# Designing a nanobody against a NIL domain-containing protein

Target, a NIL domain-containing protein from Pseudomonadota: MNFKECQEKTKSSIIKVSDKGSTHATFLNKENFSYTVVKFDGCVVKNAIACDWIIEKAGVGRLVVELKGSDVDHAAEQIAAALRFLQEKGLKDLKVAALIICSRYPSIDTKVQRIKQRLARDYRAPVTVKTDGRNLVFDKLLKF

Starting nanobody, numbered sequentially along the chain: EVQLVESGGGLVQAGGSLRLSCVASGITISTQLLAWYRQPPGNERDWVATIFRSYTTYADSVKGRFTVSRDNAKNTLYLQMNSLEPEDTATYYCWDLFTEIWGQGTLVTVSS

Folding the sequences together gives this model.
């Protein structure tokens, strides 16, 4: 299965991604910009070994999304794999960022900061960690 | 050219052990996200285990019995399979995320 077969293009006023465990993220799109939504885990890779989704806002940026439980270290590794996948495919023309939605915010702030620093250093990708993925503004996630 | 070649499959009694190998060429496995999949006869290909950097994960059905590892000097990925059950009978494949290349597979048959 290849990367292009796992894509859906949309101009919906709300962009939604979800996992099998009912966790989801939504992005406001009142102006109906064009998005490409890639199901990474379960399509590009089968049976759950990478981040859940890659979202592209046309001409603006790409967001790697992990909709995961309480293990932020695990999510960070899956995010790193997806970011490298984009590089290996030559998809370097847009800003990249990462979003982790977890069931509980990590109790140790230094762990989250180390993950943000590593991904910023290695991929120039800002990382946002949240427990609630509703009504996000895509462009704000691309900023450090 | 990137190539993955599995070996080590064969016939084994239930409760036994096998170690599968996947030799890579054209890539350096130490930096790759590598996985084992298996395809039972007449069924779809199922995920078994993944290794990336220091991170490993396993399917629930094999957790505690199978161990994925690699030898960077030999450019080889391993799957140690212990306490084998008849339902572990399948063709086992190695796979690399970044190249999306599959190996040819190696058959494991577990008899009762």
């Amino acid at each position: 299965m290849n990367f292009k077969e796992c894509q859906e293009k949309t101009k919906s006023s709300i962009i939604k991604v979800s996992d099998k465990g009912s966790t989801h993220a939504t992005f406001l799109n009142k102006e109906n910009f064009s998005y490409t939504v890639v199901k990474f885990d379960g399509c590009v890779v089968k049976n759950a070994i990478a981040c859940d989704w890659i979202i592209e806002k046309a001409g603006v940026g790409r967001l790697v999304v992990e909709l995961k439980g309480s293990d932020v270290d695990h999510a960070a590794e899956q995010i790193a794999a997806a970011l490298r996948f984009l590089q290996e495919k030559g998809l370097k023309d847009l800003k990249v960022a990462a979003l982790i939605i977890c069931s509980r915010y990590p109790s140790i702030d230094t762990k989250v900061q180390r993950i943000k620093q590593r991904l910023a250093r290695d991929y120039r990708a800002p990382v946002t960690v949240k427990t609630d993925g509703r009504n996000l503004v895509f462009d704000k996630l691309l900023k450090f | 050219e990137v190539q993955l070649v599995e070996s080590g499959g064969g016939l084994v009694q239930a409760g036994g052990s096998l170690r599968l190998s996947c030799v890579a060429s054209g890539i350096t496995i130490s930096t790759q996200l590598l996985a084992w999949y298996r395809q039972p006869p007449g069924n779809e290909r199922d995920w078994v285990a993944t290794i990336f950097r220091s991170y490993t994960t396993y399917a629930d059905s094999v957790k505690g019995r199978f161990t994925v590892s690699r030898d960077n000097a030999k450019n080889t990925l391993y799957l140690q399979m212990n306490s084998l059950e008849p339902e572990d009978t399948a063709t086992y494949y190695c796979w690399d995320l970044f190249t999306e290349i599959w190996g040819q597979g190696t058959l494991v048959t577990v008899s009762s």

All structures and outcomes here are computed rather than measured, so real binding may differ.

## 1. L to Q at position 33

With L to Q at position 33, in CDR1, the nanobody is predicted to bind far more tightly. The leucine only grazes target I49 and A81. Glutamine rests against A48 and I49, in a target loop, and hydrogen bonds to the I49 backbone. Its amide offers that backbone a polar partner, which leucine cannot.

The pose also shifts. Binder T50 and Y55 gain hydrogen bonds to the backbone of target N47 and H74, respectively, while binder T50, W95 and L97 lose packing against target I49, V45 and F85. The benefit may therefore come partly from the new pose. This design becomes the baseline.

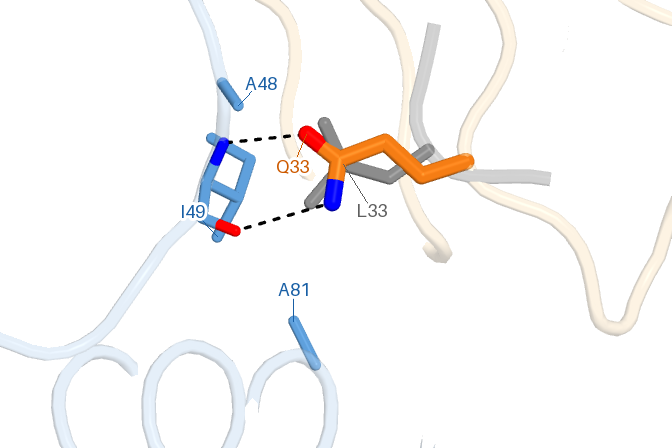
L to Q at position 33 beside target A48, I49 and A81, with the old side chain gray, the new one orange and target residues blue. These views use one predicted model apiece and draw its polar contacts as dashes; the text goes by what most predictions agree on, which may be fewer bonds.

## 2. L to G at position 97

The design with L to G at position 97, in CDR3, is predicted to bind far more weakly. In the baseline, the leucine lies against target V45, whereas the glycine variant has no reliable pose. Glycine removes the side chain and loosens the backbone, and either could undermine this hydrophobic contact. L97 stays.

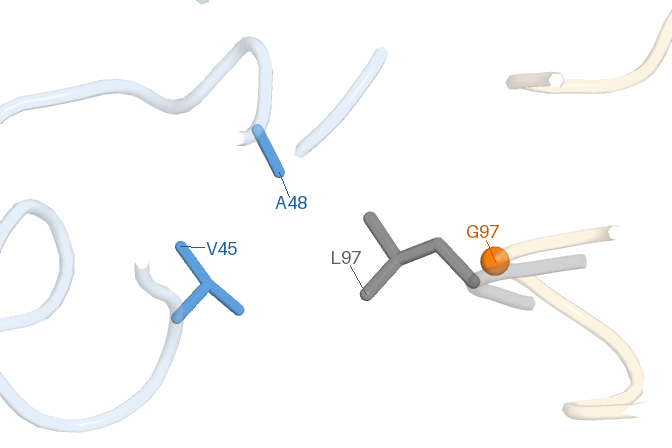
L to G at position 97, with target V45 and A48.

## 3. Q to P at position 32

Q to P at position 32, in CDR1, yields a design predicted to bind much more weakly. The glutamine hydrogen bonds to target R84, but proline makes no lasting contact. Binder T31 also loses its backbone hydrogen bond to R84, and binder Y55 loses its bond to target H74. Proline lacks a polar side chain and restricts the backbone, so it may disturb the whole CDR1 loop. The baseline keeps Q32.

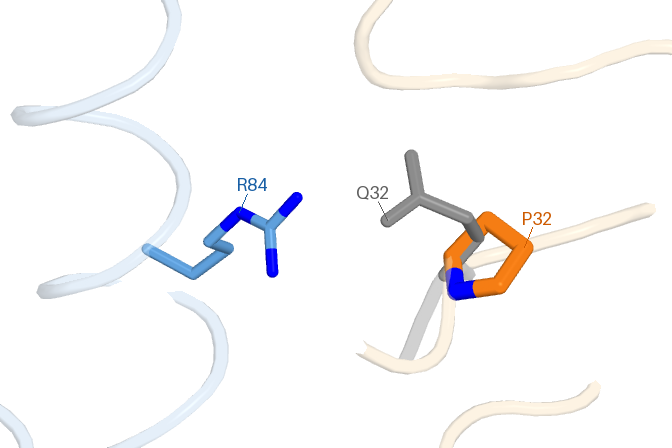
Q to P at position 32, with target R84.

## 4. L to D at position 97

After L to D at position 97, the nanobody is predicted to bind far more weakly. Aspartate replaces the leucine that touches target V45, and no dependable pose emerges. A charged group is a poor partner for valine. Since glycine also fares badly, the shared cause is probably the loss of a hydrophobic side chain. The edit is dropped.

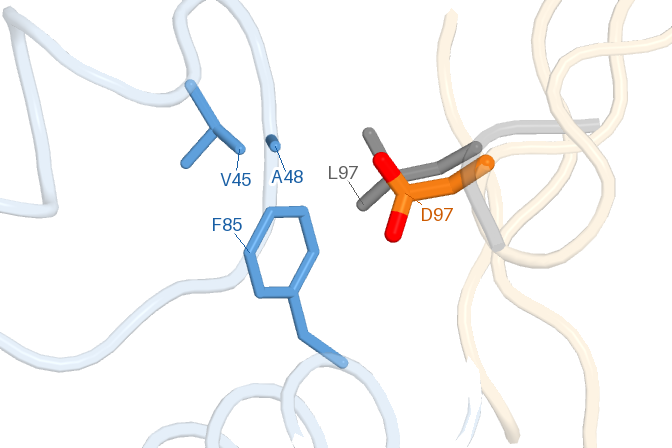
L to D at position 97, laid onto the baseline pose, with target V45, A48 and F85.

## 5. F to Y at position 52

F to Y at position 52, in CDR2, leaves predicted binding about the same. The phenylalanine sits against target I49 in the loop and E77, A80 and A81 on a helix. Tyrosine keeps these contacts except A80. The shared aromatic ring seems to do the work, with no evident gain from the hydroxyl, and F52 remains.

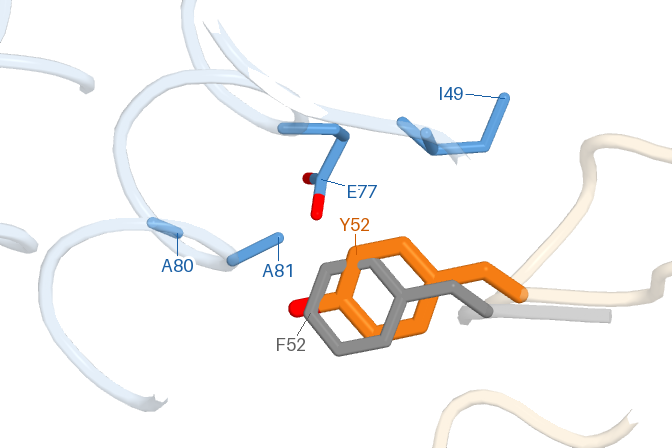
F to Y at position 52, with target I49, E77, A80 and A81.

## 6. F to N at position 98

With F to N at position 98, in CDR3, the design is predicted to bind about as tightly as the baseline. The phenylalanine covers target A81, R84, F85 and E88. The smaller asparagine touches only E88, but binder L97 now reaches target F85, which may compensate. A side chain with broad contacts is not necessarily indispensable. The baseline retains F98.

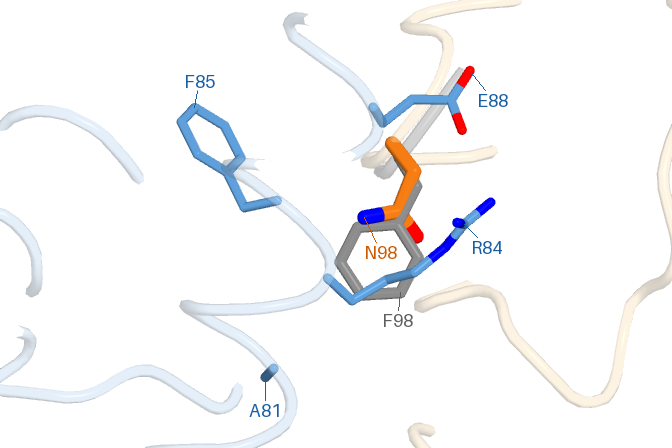
F to N at position 98, with target A81, R84, F85 and E88.

## 7. T to S at position 50

Predicted binding is essentially unchanged by T to S at position 50, in CDR2. Both residues carry a hydroxyl and hydrogen bond to the backbone of target N47, so the threonine methyl appears dispensable. Elsewhere, binder framework residue W47 gains a bond to the same backbone, and binder F98 loses contact with target A81. T50 stays.

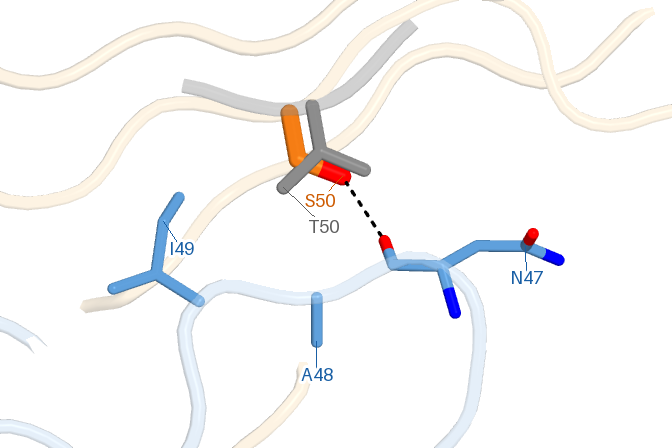
T to S at position 50, with target N47, A48 and I49.

## 8. E to N at position 100

The nanobody carrying E to N at position 100, in CDR3, is predicted to bind more weakly. The glutamate forms a salt bridge with target K89. Asparagine, shorter and uncharged, finds no stable partner, and the missing charge pair is the likely cost. E100 is retained.

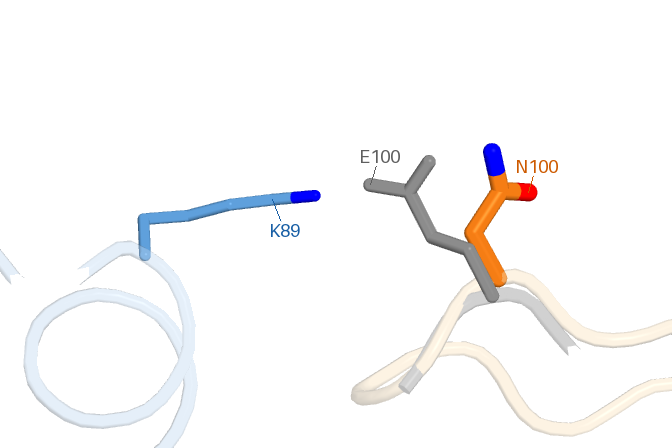
E to N at position 100, with target K89.

## 9. F to I at position 52

F to I at position 52 gives a design predicted to bind much more weakly. The ring's contacts with target I49, E77, A80 and A81 give way to an uncertain pose. Isoleucine is hydrophobic too, but small and branched by comparison. Given that tyrosine is tolerated, the site appears to need a broad, flat ring. The baseline is unchanged.

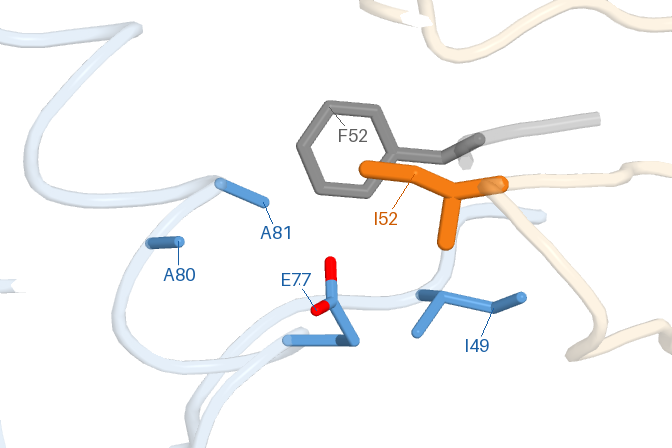
F to I at position 52, with target I49, E77, A80 and A81.

## 10. Y to R at position 55

With Y to R at position 55, in CDR2, the design is predicted to bind more tightly. The tyrosine lies against target H74 and E77 and hydrogen bonds to the H74 backbone. Arginine gives up that bond, keeps the packing and extends it to target I49, while binder F98 loses contact with target A81. The long side chain may bridge loop and helix better. Its positive charge could also suit the acidic E77, although it forms no salt bridge in the model. This design is the new baseline.

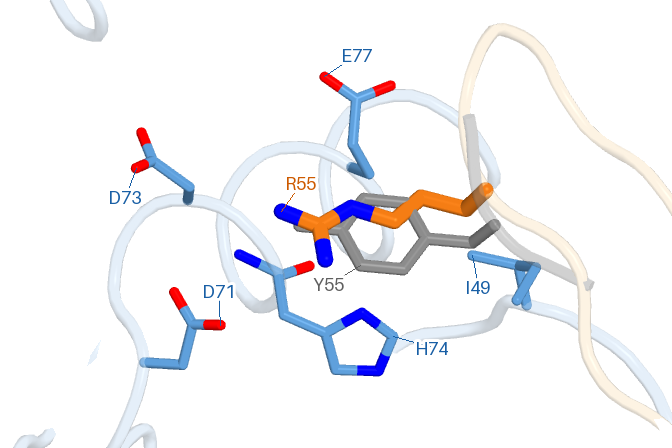
Y to R at position 55, with target I49, D71, D73, H74 and E77.

## 11. Q to W at position 33

Following Q to W at position 33, the nanobody is predicted to bind far more weakly. Tryptophan touches target V45, abandoning glutamine's packing on A48 and I49 and its backbone hydrogen bond. Binder T50 loses its bond to target N47, and binder F52 slips off target I49 and A80. New contacts from binder T57, W95 and L97 to target I49, V45 and F40, respectively, apparently cannot compensate. The bulky ring seems to disrupt the fit along the loop, so Q33 stays.

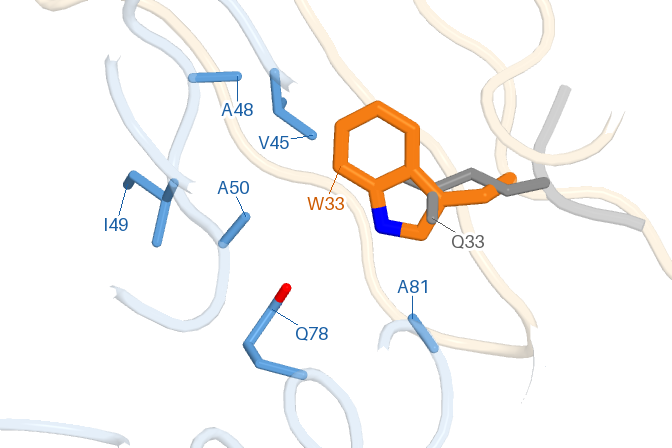
Q to W at position 33, with target V45, A48, I49, A50, Q78 and A81.

## 12. T to D at position 31

T to D at position 31, in CDR1, produces a design predicted to bind more weakly. Either residue hydrogen bonds to target R84 through its own backbone, but with aspartate, neighboring binder Q32 loses its bond to R84. An acid near an arginine looks attractive, yet here it makes no salt bridge and may unsettle an existing interaction. The baseline keeps T31.

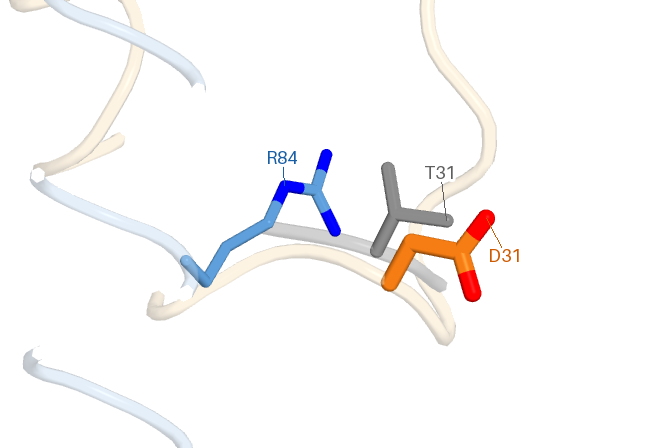
T to D at position 31, with target R84.

## 13. Q to L at position 33

The design with Q to L at position 33 is predicted to bind much more weakly. Restoring the original leucine removes the hydrogen bond to target I49 and leaves only a glancing contact there. Binder T50 loses its bond to target N47, and binder F52 loses contact with target A80, though binder W47 and L97 pick up target K46 and F40. Leucine and tryptophan both miss the I49 backbone bond, which suggests that it helps set the pose. Q33 remains.

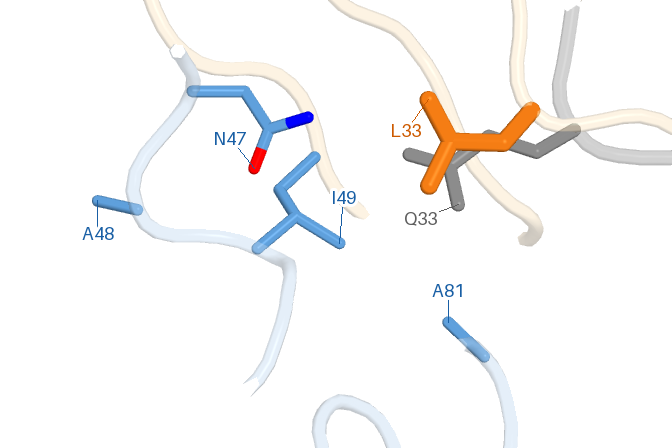
Q to L at position 33, with target N47, A48, I49 and A81.

## 14. F to D at position 52

With F to D at position 52, the nanobody is predicted to bind far more weakly. The baseline ring rests on target I49, A80 and A81, while the aspartate variant cannot be placed with confidence. Like isoleucine, aspartate lacks the ring, and it also brings a charge to a largely nonpolar patch. The edit is discarded.

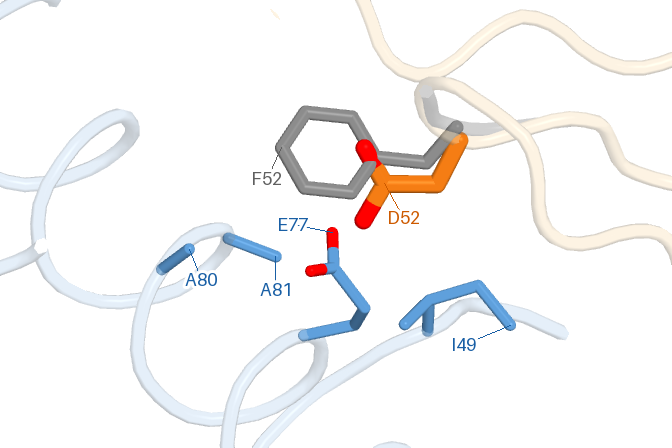
F to D at position 52, laid onto the baseline pose, with target I49, E77, A80 and A81.

## 15. F to T at position 98

F to T at position 98 makes a design that is predicted to bind more weakly. Threonine keeps contact with target E88 and adds a backbone hydrogen bond to K89, but gives up R84 and F85. Lost packing alone is an incomplete explanation, because asparagine was tolerated in an earlier baseline. One possible difference is that binder L97 does not take over target F85 this time. F98 stays.

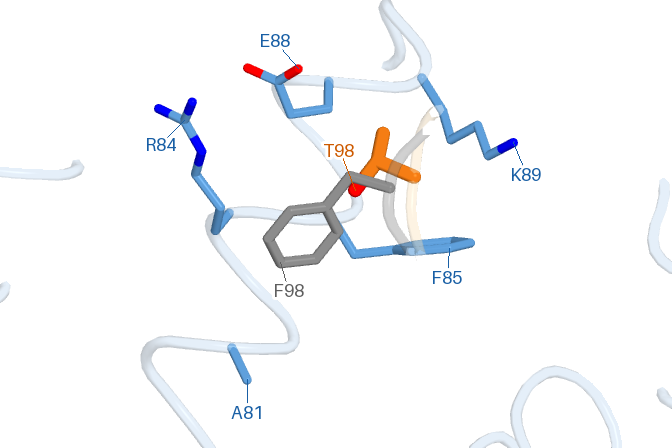
F to T at position 98, with target A81, R84, F85, E88 and K89.

## 16. T to I at position 57

After T to I at position 57, in CDR2, the nanobody is predicted to bind more tightly. The threonine merely brushes target I49, whereas isoleucine settles against A48. Both are branched near the backbone, but isoleucine is larger and nonpolar, which probably suits the alanine methyl group. This design becomes the baseline.

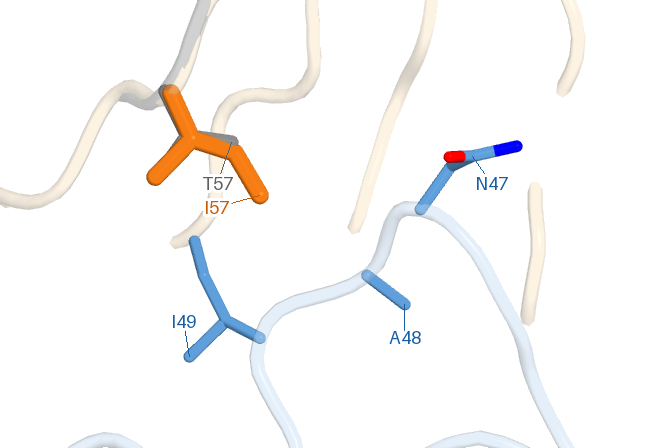
T to I at position 57, with target N47, A48 and I49.

## The best design

The best design combines L to Q at position 33, Y to R at position 55 and T to I at position 57. It has a confidently modelled interface and is predicted to bind far more tightly than the starting nanobody.

Final sequence: EVQLVESGGGLVQAGGSLRLSCVASGITISTQQLAWYRQPPGNERDWVATIFRSRTIYADSVKGRFTVSRDNAKNTLYLQMNSLEPEDTATYYCWDLFTEIWGQGTLVTVSS

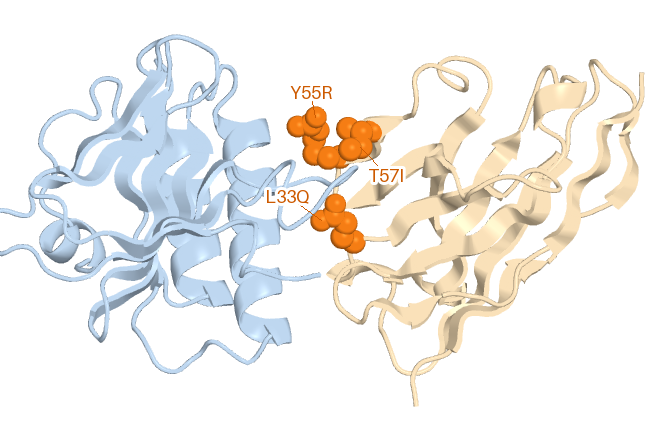
The final complex, with the target pale blue, the binder pale orange and side chains that differ from the start as orange spheres.

## What this target wants from a binder

Along the target loop from V45 to I49, the predictions favor a mix of backbone hydrogen bonds and hydrophobic packing. Binder Q33 bonds to I49, and a small hydroxyl residue, T or S, at binder position 50 bonds to N47. Binder I57 and L97 supply nonpolar contacts to A48 and V45.

On the target's helical surface, they favor an aromatic ring, F or Y, at binder position 52, and the long side chain of binder R55 against H74 and E77. Binder Q32 hydrogen bonds to target R84, and binder E100 pairs with target K89. Binder R53 also pairs with target E77, but it lies near the like-charged target R118 and is untested. Binder position 98 accepts F or, in the baseline tested, N.

In the binder, the predictions argue against L or W at 33, I or D at 52, G or D at 97, P at 32, D at 31, T at 98 and the uncharged N at 100.